The target was a bacterial plasmid maintenance system killer protein.

Target (residues unprefixed): MIKNIVGKITKDIAGKGTSKKFPKKLNDRAIFILMALSDVNDFKDLKKICEPPSLKIHKLKGSMKDYWSITIQKPWCIIFKYHRGDFIDVEIGDYHD

Starting antibody Fv (heavy chain H:, light chain L:, each numbered sequentially): VH: QVQLLESGAELARPGASVKLSCKASGYTFTDYIMQWVRQRPGQGLEWIGAILPSDGAARYSQKFKGKATLTADTSSSTASMQLSSLASEDSAVYYCARVYGEDSYWGQGTSVTVSS VL: DIQMTQSPSSLSASLGGKVTITCKANQDLDGYLAWYQHKPGKGPRLLIYYADELASGISSRFSGSGSGRDYSFSISNLEPEDAATYYCLQAELGRLTFGGGTKLEIK

Folding the sequences together gives this model.
């Protein structure tokens, strides 16, 4: 379950389905990933949802080692923390490796 | 412009399956979620599910899991919904749609009649 | 899960009159609610989005308002073409939730 979302882009996509600071052609892909996260009760289910080769999930390193990342389309990602079926601080952003 | 053209009316017997199609034009088919909605006679509109054609991934309303299967063919820009194990309560008009925020594009509806 | 209660389920009104339809959600929608018109044989038509924004090409006789859980939709100066069923719609992360609908008849 998504506990909270963070940032203007994420709030606009989740609420309005679009954001001026985000490529319009990626809106619906971002929405669909968020929809998938909202359905997940177990991390195993998340890996199943991310099985399409175009979805890449990985753990971040360094100062963001508590975060996971799902790629929308480079450089755009969705990042979050995960705890017992809950997705925390879910954010769309332009994150570089 | 954006146009969603649905397949023709279906008459089916209980226990059969039907496959409805929705051909999209006027936009990049793979970039947008395709929604499916139904209306039973005398009832309101119900959400069935959604598919993202680029991934082929689909999400369903709990009520329609096991009843509906959504697919998309990117080479023909066509979304499809298969309805299985048809019963009389599946008689309805079925719509495909591209809907979010100010975007609102709907097919004309496909009537499905299930009778013995 | 989001649930919306739309009221009334039907109503009848005279030409030139005004009607108001309400939609109440079981949780805060932050204004992300739309109003649709639906006539037999046609797909639904968007009238109002984001609670109070008039869709492109839609008459200003249609209006919406509300916030939080409580939303209203009005048609003023009723015309014969306004006979239809009206729905509130909420989309959350691509999931659609419809109100139960209001059938409007014009006398």
């Amino acid at each position: 379950m998504i506990k909270n979302i963070v940032g203007k882009i994420t709030k606009d996509i989740a609420g309005k389905g679009t954001s001026k600071k985000f490529p319009k052609k990626l809106n619906d892909r971002a929405i669909f990933i968020l929809m998938a996260l909202s359905d997940v009760n177990d991390f195993k289910d998340l890996k199943k949802i991310c099985e399409p080769p175009s979805l890449k999930i990985h753990k971040l390193k360094g100062s963001m080692k508590d975060y996971w990342s799902i790629t929308i389309q480079k450089p755009w990602c969705i990042i979050f923390k995960y705890h017992r079926g809950d997705f925390i601080d879910v954010e769309i952003g332009d994150y570089h490796d | 412009q954006v146009q969603l053209l649905e397949s023709g009316a279906e008459l089916a017997r209980p226990g059969a399956s039907v496959k409805l199609s929705c051909k999209a034009s006027g936009y990049t088919f793979t970039d947008y979620i395709m929604q499916w909605v139904r209306q039973r006679p005398g009832q309101g509109l119900e959400w069935i599910g959604a598919i993202l054609p680029s991934d082929g991934a689909a999400r369903y309303s709990q009520k329609f899991k096991g009843k509906a299967t959504l697919t998309a063919d990117t080479s023909s820009s066509t979304a499809s919904m298969q309805l299985s194990s048809l019963a009389s309560e599946d008689s309805a008009v079925y719509y495909c749609a591209r809907v979010y925020g100010e975007d609102s594009y709907w097919g004309q509806g496909t009537s499905v009649t299930v009778s013995s | 899960d989001i649930q919306m209660t739309q009221s009334p389920s039907s109503l009848s009104a005279s030409l030139g009159g005004k009607v108001t339809i309400t939609c109440k959600a079981n949780q805060d929608l932050d204004g992300y609610l739309a109003w649709y018109q639906h006539k037999p044989g046609k797909g639904p038509r968007l009238l109002i989005y984001y609670a109070d924004e008039l869709a492109s090409g839609i008459s200003s006789r249609f209006s919406g308002s509300g916030s939080g859980r409580d939303y209203s939709f009005s048609i003023s100066n009723l015309e014969p073409e306004d006979a239809a069923t009206y729905y509130c719609l909420q989309a959350e992360l691509g999931r659609l939730t419809f109100g139960g609908g209001t059938k409007l008849e014009i006398k």

All structures and binding effects described here were inferred by computation rather than measured.

## Mutant 1: H:Tyr32 and H:Ser104

With histidine in place of H:Tyr32 and glycine in place of H:Ser104, predicted affinity stood about level with that of the parent, the best design so far. In CDR-H1, tyrosine had rested against target Asp28, which the smaller histidine only grazed. In CDR-H3, neither serine nor glycine made steady contact. Neither mutation was kept.

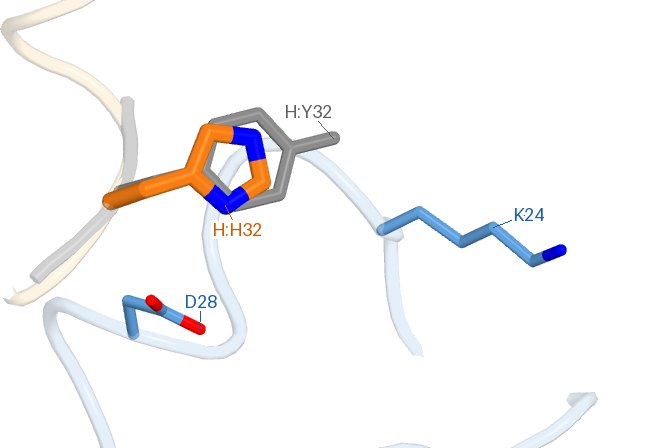
Histidine (orange) in place of H:Tyr32 (gray), with target Lys24 and Asp28 (blue). These views use one predicted model apiece and draw its polar contacts as dashes; only those that persist from model to model count as bonds in the text.

## Mutant 2: H:Tyr32

Histidine in place of H:Tyr32, alone, rendered the modelled binding neither clearly stronger nor weaker. Here histidine hydrogen-bonded to Asp28, perhaps compensating for the lost tyrosine packing, while H:Arg59 shifted some packing from Asp39 to Ala36. The parent was retained.

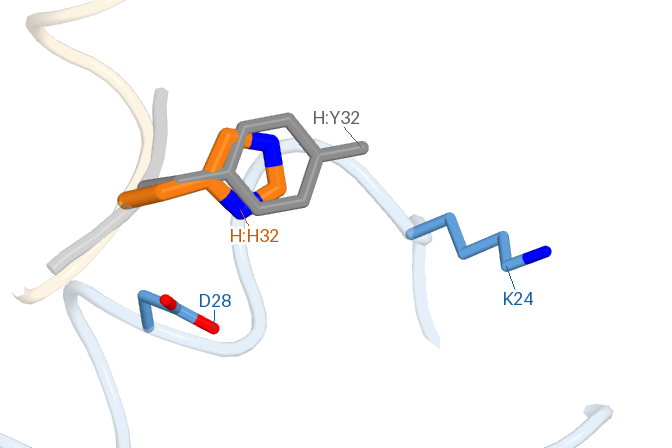
Histidine in place of H:Tyr32, with target Lys24 and Asp28.

## Mutant 3: H:Tyr100 and L:Tyr32

Carrying leucine in place of H:Tyr100 and aspartate in place of L:Tyr32, the antibody was predicted to bind more strongly, and it became the parent. The CDR-H3 leucine kept the hydrophobic contact with Ile31 but gave up Lys16 and Gly17. The CDR-L1 aspartate still lay against Gly15 and Lys16, where its negative charge plausibly suited the lysine. Elsewhere, H:Arg59 reached Ala36 and L:Arg95 lost a hydrogen bond to Ser38. Neither mutation could be credited alone.

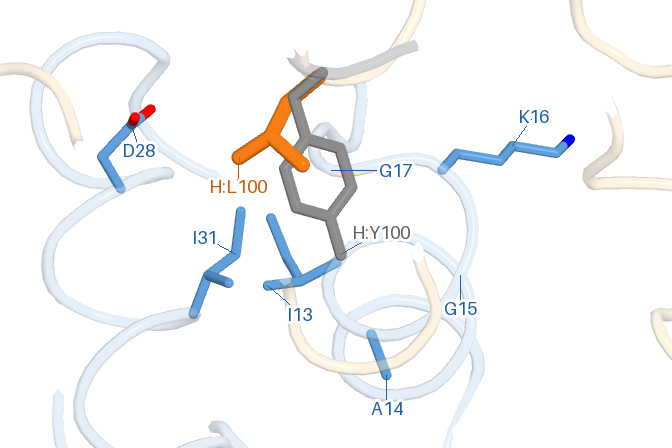
Leucine in place of H:Tyr100, with target Lys16, Gly17 and Ile31.

## Mutant 4: L:Gly94

Introducing tyrosine in place of L:Gly94 sharply lowered predicted affinity. This CDR-L3 glycine had only brushed Ile31 and Met35, yet the mutant had no reliable binding pose and was discarded. Probably the ring lacked room, or the loop needed backbone angles that glycine adopts most easily.

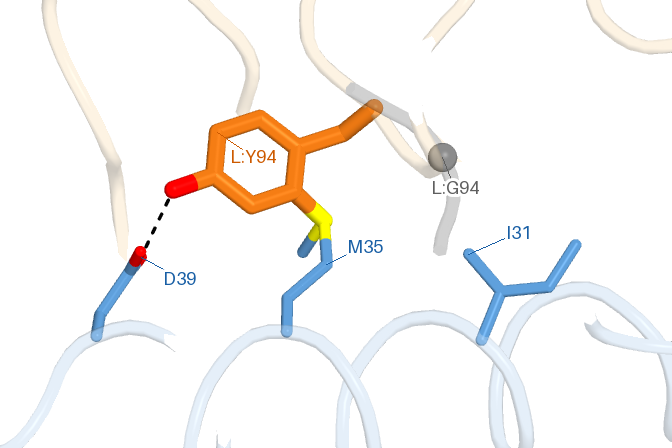
Tyrosine in place of L:Gly94, with target Ile31, Met35 and Asp39.

## Mutant 5: H:Tyr32 and L:Gly94

Phenylalanine in place of H:Tyr32, with proline in place of L:Gly94, appeared to hurt modelled binding badly. The mutant could not be placed with confidence and was dropped. Phenylalanine preserved a ring for Asp28, so suspicion fell on proline constraining CDR-L3, although the effects were not separated.

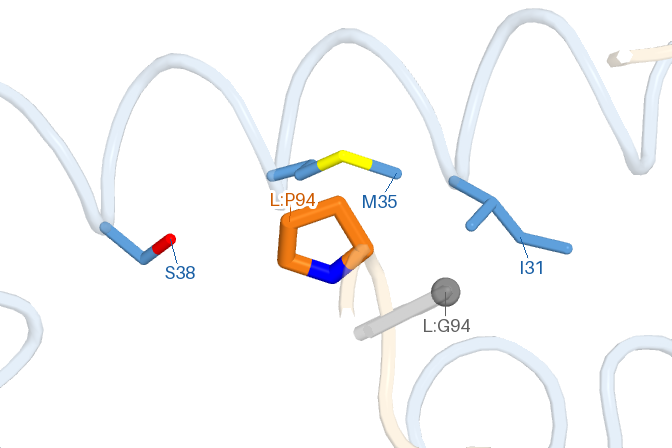
Proline in place of L:Gly94, overlaid on the parent's pose, with target Ile31, Met35 and Ser38.

## Mutant 6: H:Ile51

The interface with glutamate in place of H:Ile51 was predicted to be about as good as the parent's. Both residues at this CDR-H2 position merely skimmed Phe32, which may explain why adding a charge mattered so little. Isoleucine stayed.

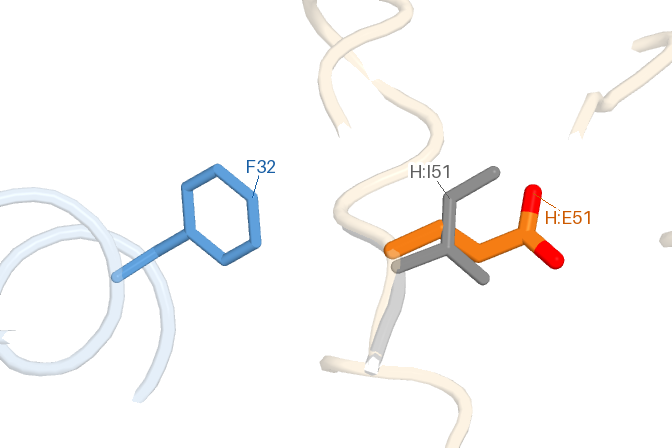
Glutamate in place of H:Ile51, with target Phe32.

## Mutant 7: H:Ala50 and L:Tyr50

With phenylalanine in place of H:Ala50 and aspartate in place of L:Tyr50, computed affinity stood far below the parent's. In CDR-L2, aspartate exchanged tyrosine's packing against Lys16 for a salt bridge, and H:Asp103 gained another with Lys24. In CDR-H2, phenylalanine met Met35 as alanine had, but packing was lost between H:Ile33 and Phe32 and between H:Arg59 and Asp39. The added bulk may have disturbed a close fit that new charge pairs could not make up for. Both mutations were rejected.

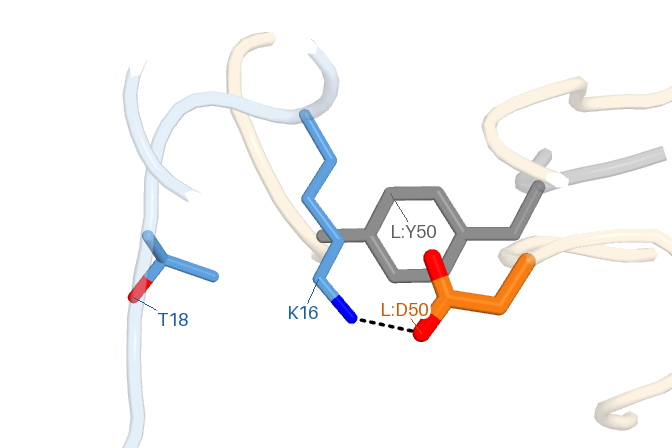
Aspartate in place of L:Tyr50, with target Lys16 and Thr18.

## Mutant 8: L:Arg95

Proline in place of L:Arg95 rendered the antibody a far weaker predicted binder. The CDR-L3 arginine had lain along Met35 and formed a salt bridge with Asp39. Proline offered neither the reach nor the charge, and may also have distorted the loop. No dependable pose emerged, and arginine stayed.

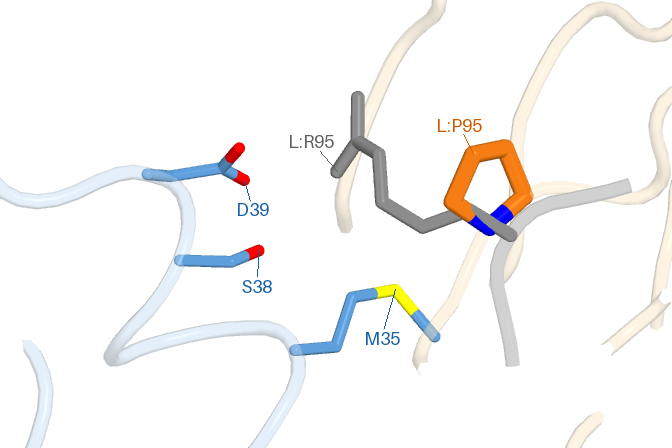
Proline in place of L:Arg95, overlaid on the parent's pose, with target Met35, Ser38 and Asp39.

## Mutant 9: H:Ile33

Carrying phenylalanine in place of H:Ile33, the antibody was expected to bind much more weakly. The CDR-H1 isoleucine had nestled against Asp28, Ile31 and Phe32 on a target helix, with its backbone hydrogen-bonded to Asp28. The mutant found no convincing pose and was dropped, suggesting that shape mattered here as well as hydrophobicity.

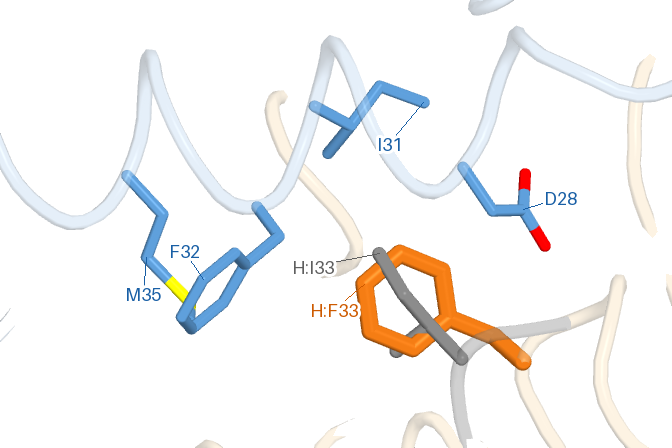
Phenylalanine in place of H:Ile33, with target Asp28, Ile31, Phe32 and Met35.

## Mutant 10: H:Gly101 and L:Leu93

Introducing leucine in place of H:Gly101 and isoleucine in place of L:Leu93 raised predicted affinity, and both were carried forward. In CDR-H3, leucine traded glycine's backbone hydrogen bond with Lys16 for packing against that residue. In CDR-L3, isoleucine lost Ile2 but kept the backbone hydrogen bond to Ala14 and the nonpolar contacts with Ala14 and Leu34.

Elsewhere, L:Asp32 switched from packing to a salt bridge with Lys16, L:Arg95 regained Ser38, and H:Leu52 reached Asp28, while H:Ala57 and H:Arg59 lost some packing. The benefit may have come from this broader adjustment and could not be assigned to either mutation.

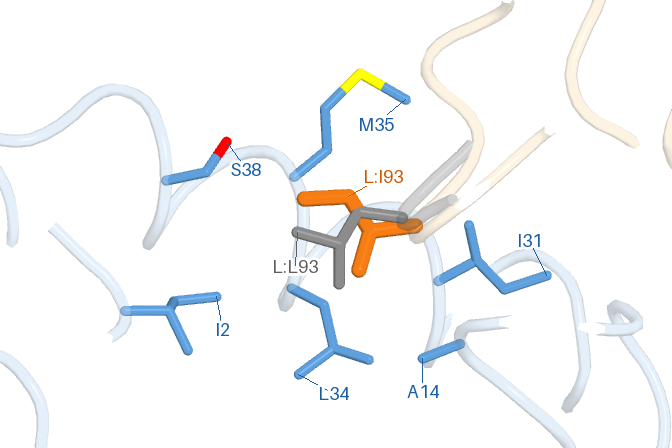
Isoleucine in place of L:Leu93, with target Ile2, Ala14 and Leu34.

## Mutant 11: L:Asp30 and L:Gly94

Proline in place of L:Asp30, with aspartate in place of L:Gly94, appeared to damage predicted binding severely. L:Asp30 in CDR-L1 had scarcely met Lys16, and the mutant gave no trustworthy pose. The loss fitted a need for glycine at L:94, though proline could have contributed. The parent was retained.

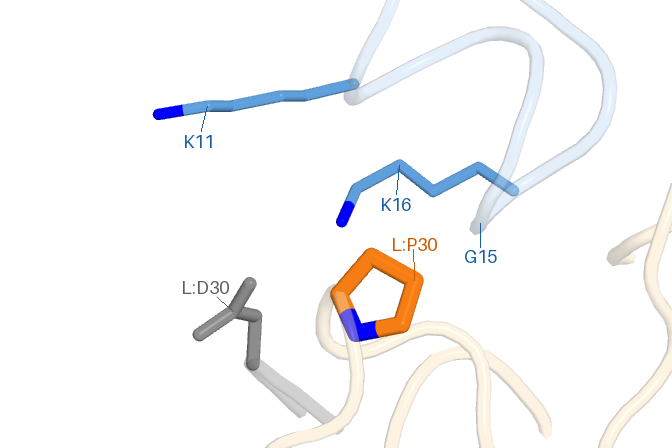
Proline in place of L:Asp30, overlaid on the parent's pose, with target Lys11, Gly15 and Lys16.

## Mutant 12: H:Leu101 and L:Gly94

The interface with serine in place of H:Leu101 and proline in place of L:Gly94 was computed to be far worse. Serine removed the hydrophobic side chain beside Lys16, but the lack of a reliable pose echoed the other replacements of L:Gly94, making proline the likelier cause. Neither was kept.

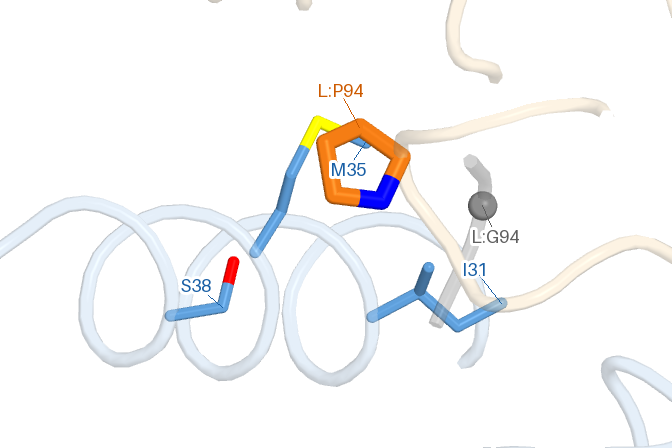
Proline in place of L:Gly94, overlaid on the parent's pose, with target Ile31, Met35 and Ser38.

## Mutant 13: H:Leu101 and L:Tyr50

With tyrosine in place of H:Leu101 and methionine in place of L:Tyr50, predicted affinity fell far below the parent's. Both new residues still contacted Lys16, and tyrosine also reached Gly17. H:Asp55 gained a salt bridge with Arg29, but L:Asp32 lost its bridge to Lys16, H:Ala50 left Met35 and H:Leu52 left Asp28. Rebuilding the lysine's surroundings may have shifted the wider interface. The pair was discarded.

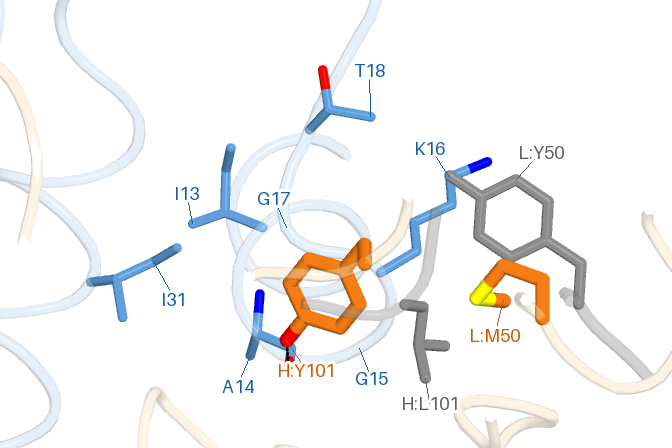
Tyrosine in place of H:Leu101 and methionine in place of L:Tyr50, with target Gly15, Lys16 and Gly17.

## Mutant 14: H:Tyr32

Histidine in place of H:Tyr32, now in the current parent, left predicted binding essentially unchanged. It leaned on Asp28 as tyrosine had, suggesting that either ring could serve. Tyrosine stayed.

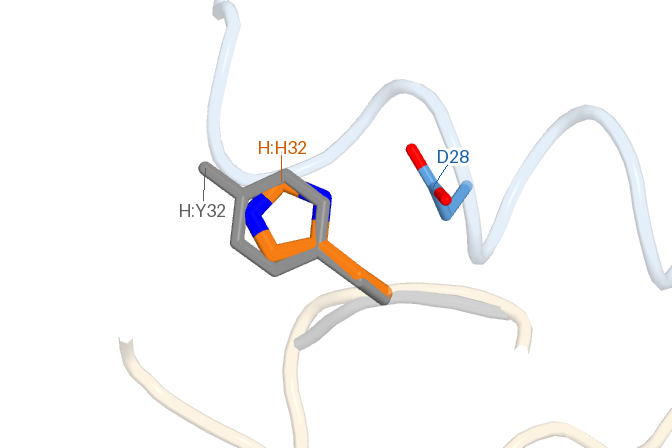
Histidine in place of H:Tyr32, with target Asp28.

## Mutant 15: H:Leu100 and L:Glu92

Carrying alanine in place of H:Leu100 and lysine in place of L:Glu92, the antibody was predicted to bind much like the parent, which was retained. Alanine lost Ile31 and only grazed Lys16. In CDR-L3, glutamate's packing against Ala14 gave way to faint contacts with Ala14 and Gly15. H:Ala57 regained Phe32 while H:Leu52 lost Asp28. These contacts did not readily explain the tolerance.

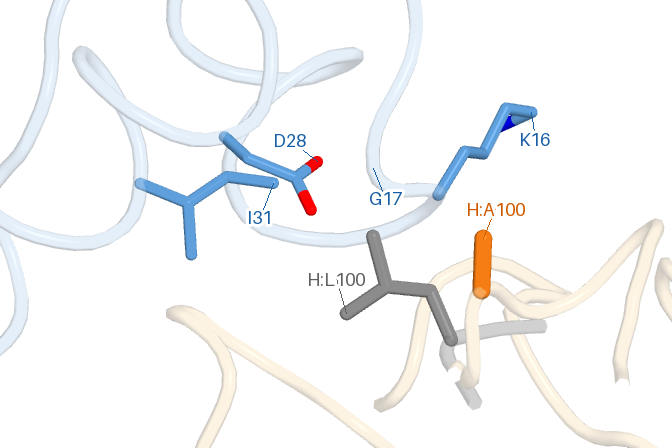
Alanine in place of H:Leu100, with target Lys16, Gly17, Asp28 and Ile31.

## Mutant 16: H:Tyr32 and L:Asp30

Introducing alanine in place of H:Tyr32 and glutamine in place of L:Asp30 greatly lowered computed affinity. Alanine hardly reached Asp28, and glutamine lost the faint contact with Lys16. H:Leu52 and H:Leu100 also came away from Asp28 and Ile31, respectively. New contacts, including a salt bridge from H:Arg98 to Asp28, did not compensate. The missing ring, the missing charge or both may have been responsible, and the pair was rejected.

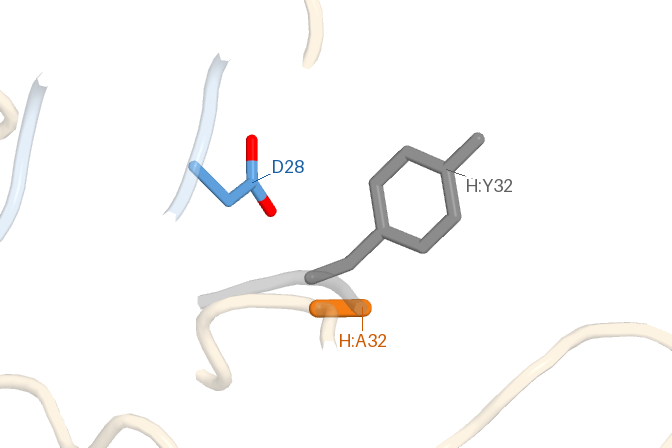
Alanine in place of H:Tyr32, with target Asp28.

## Mutant 17: H:Gly56

Isoleucine in place of H:Gly56 appeared to help predicted binding and was kept. The CDR-H2 glycine had made no lasting contact, whereas isoleucine settled against Phe32 and Leu55, probably covering exposed hydrophobic surface. Its neighbor H:Asp55 gained contact with Pro52 and a hydrogen bond to Ser54, and H:Arg59 again lay against Asp39.

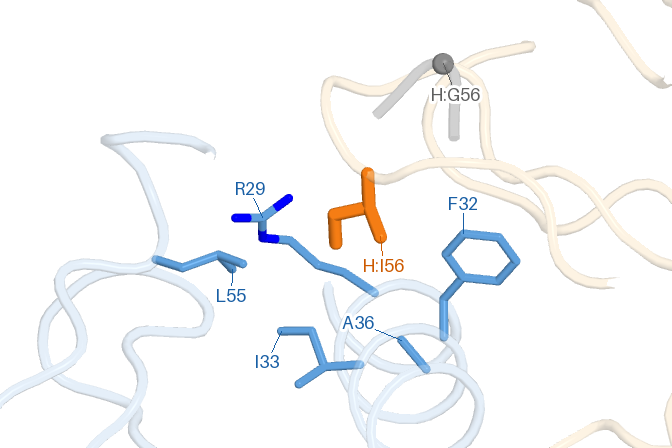
Isoleucine in place of H:Gly56, with the parent overlaid on the new pose, beside target Arg29, Phe32 and Leu55.

## The resulting design

Mutant 17 was the best design overall and was predicted to bind far better than the starting antibody. It carried H:Ile56, H:Leu100, H:Leu101, L:Asp32 and L:Ile93.

Final sequence: VH: QVQLLESGAELARPGASVKLSCKASGYTFTDYIMQWVRQRPGQGLEWIGAILPSDIAARYSQKFKGKATLTADTSSSTASMQLSSLASEDSAVYYCARVLLEDSYWGQGTSVTVSS VL: DIQMTQSPSSLSASLGGKVTITCKANQDLDGDLAWYQHKPGKGPRLLIYYADELASGISSRFSGSGSGRDYSFSISNLEPEDAATYYCLQAEIGRLTFGGGTKLEIK

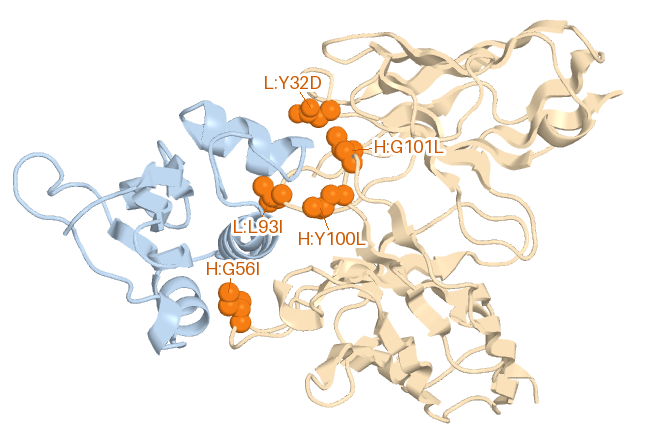
The final complex, with the target pale blue, the antibody pale orange and the mutated side chains as orange spheres.

The predictions favored closely fitting aliphatic side chains along the target helix bearing Ile31, Phe32 and Met35: H:Ile33, H:Ala50, H:Leu52 and H:Ile56, the last being the only individually isolated gain. Charged partners flanked this patch, with H:Asp55 facing Arg29 and both H:Arg59 and L:Arg95 facing Asp39. Beside Asp28, either tyrosine or histidine served at H:32. Around Ala14 and Lys16, the favored combination was an acidic L:Asp32, an aromatic L:Tyr50 and a hydrophobic L:Ile93, together with the CDR-H3 leucines, although these positions were only changed in pairs.

The predictions argued against replacing L:Gly94, enlarging H:Ile33 to phenylalanine or exchanging L:Arg95 for proline. Paired mutations also cautioned against bulk at H:50, alanine at H:32 and removal of the L:Tyr50 ring. In those pairs, new salt bridges did not rescue predicted binding once the surrounding packing was lost.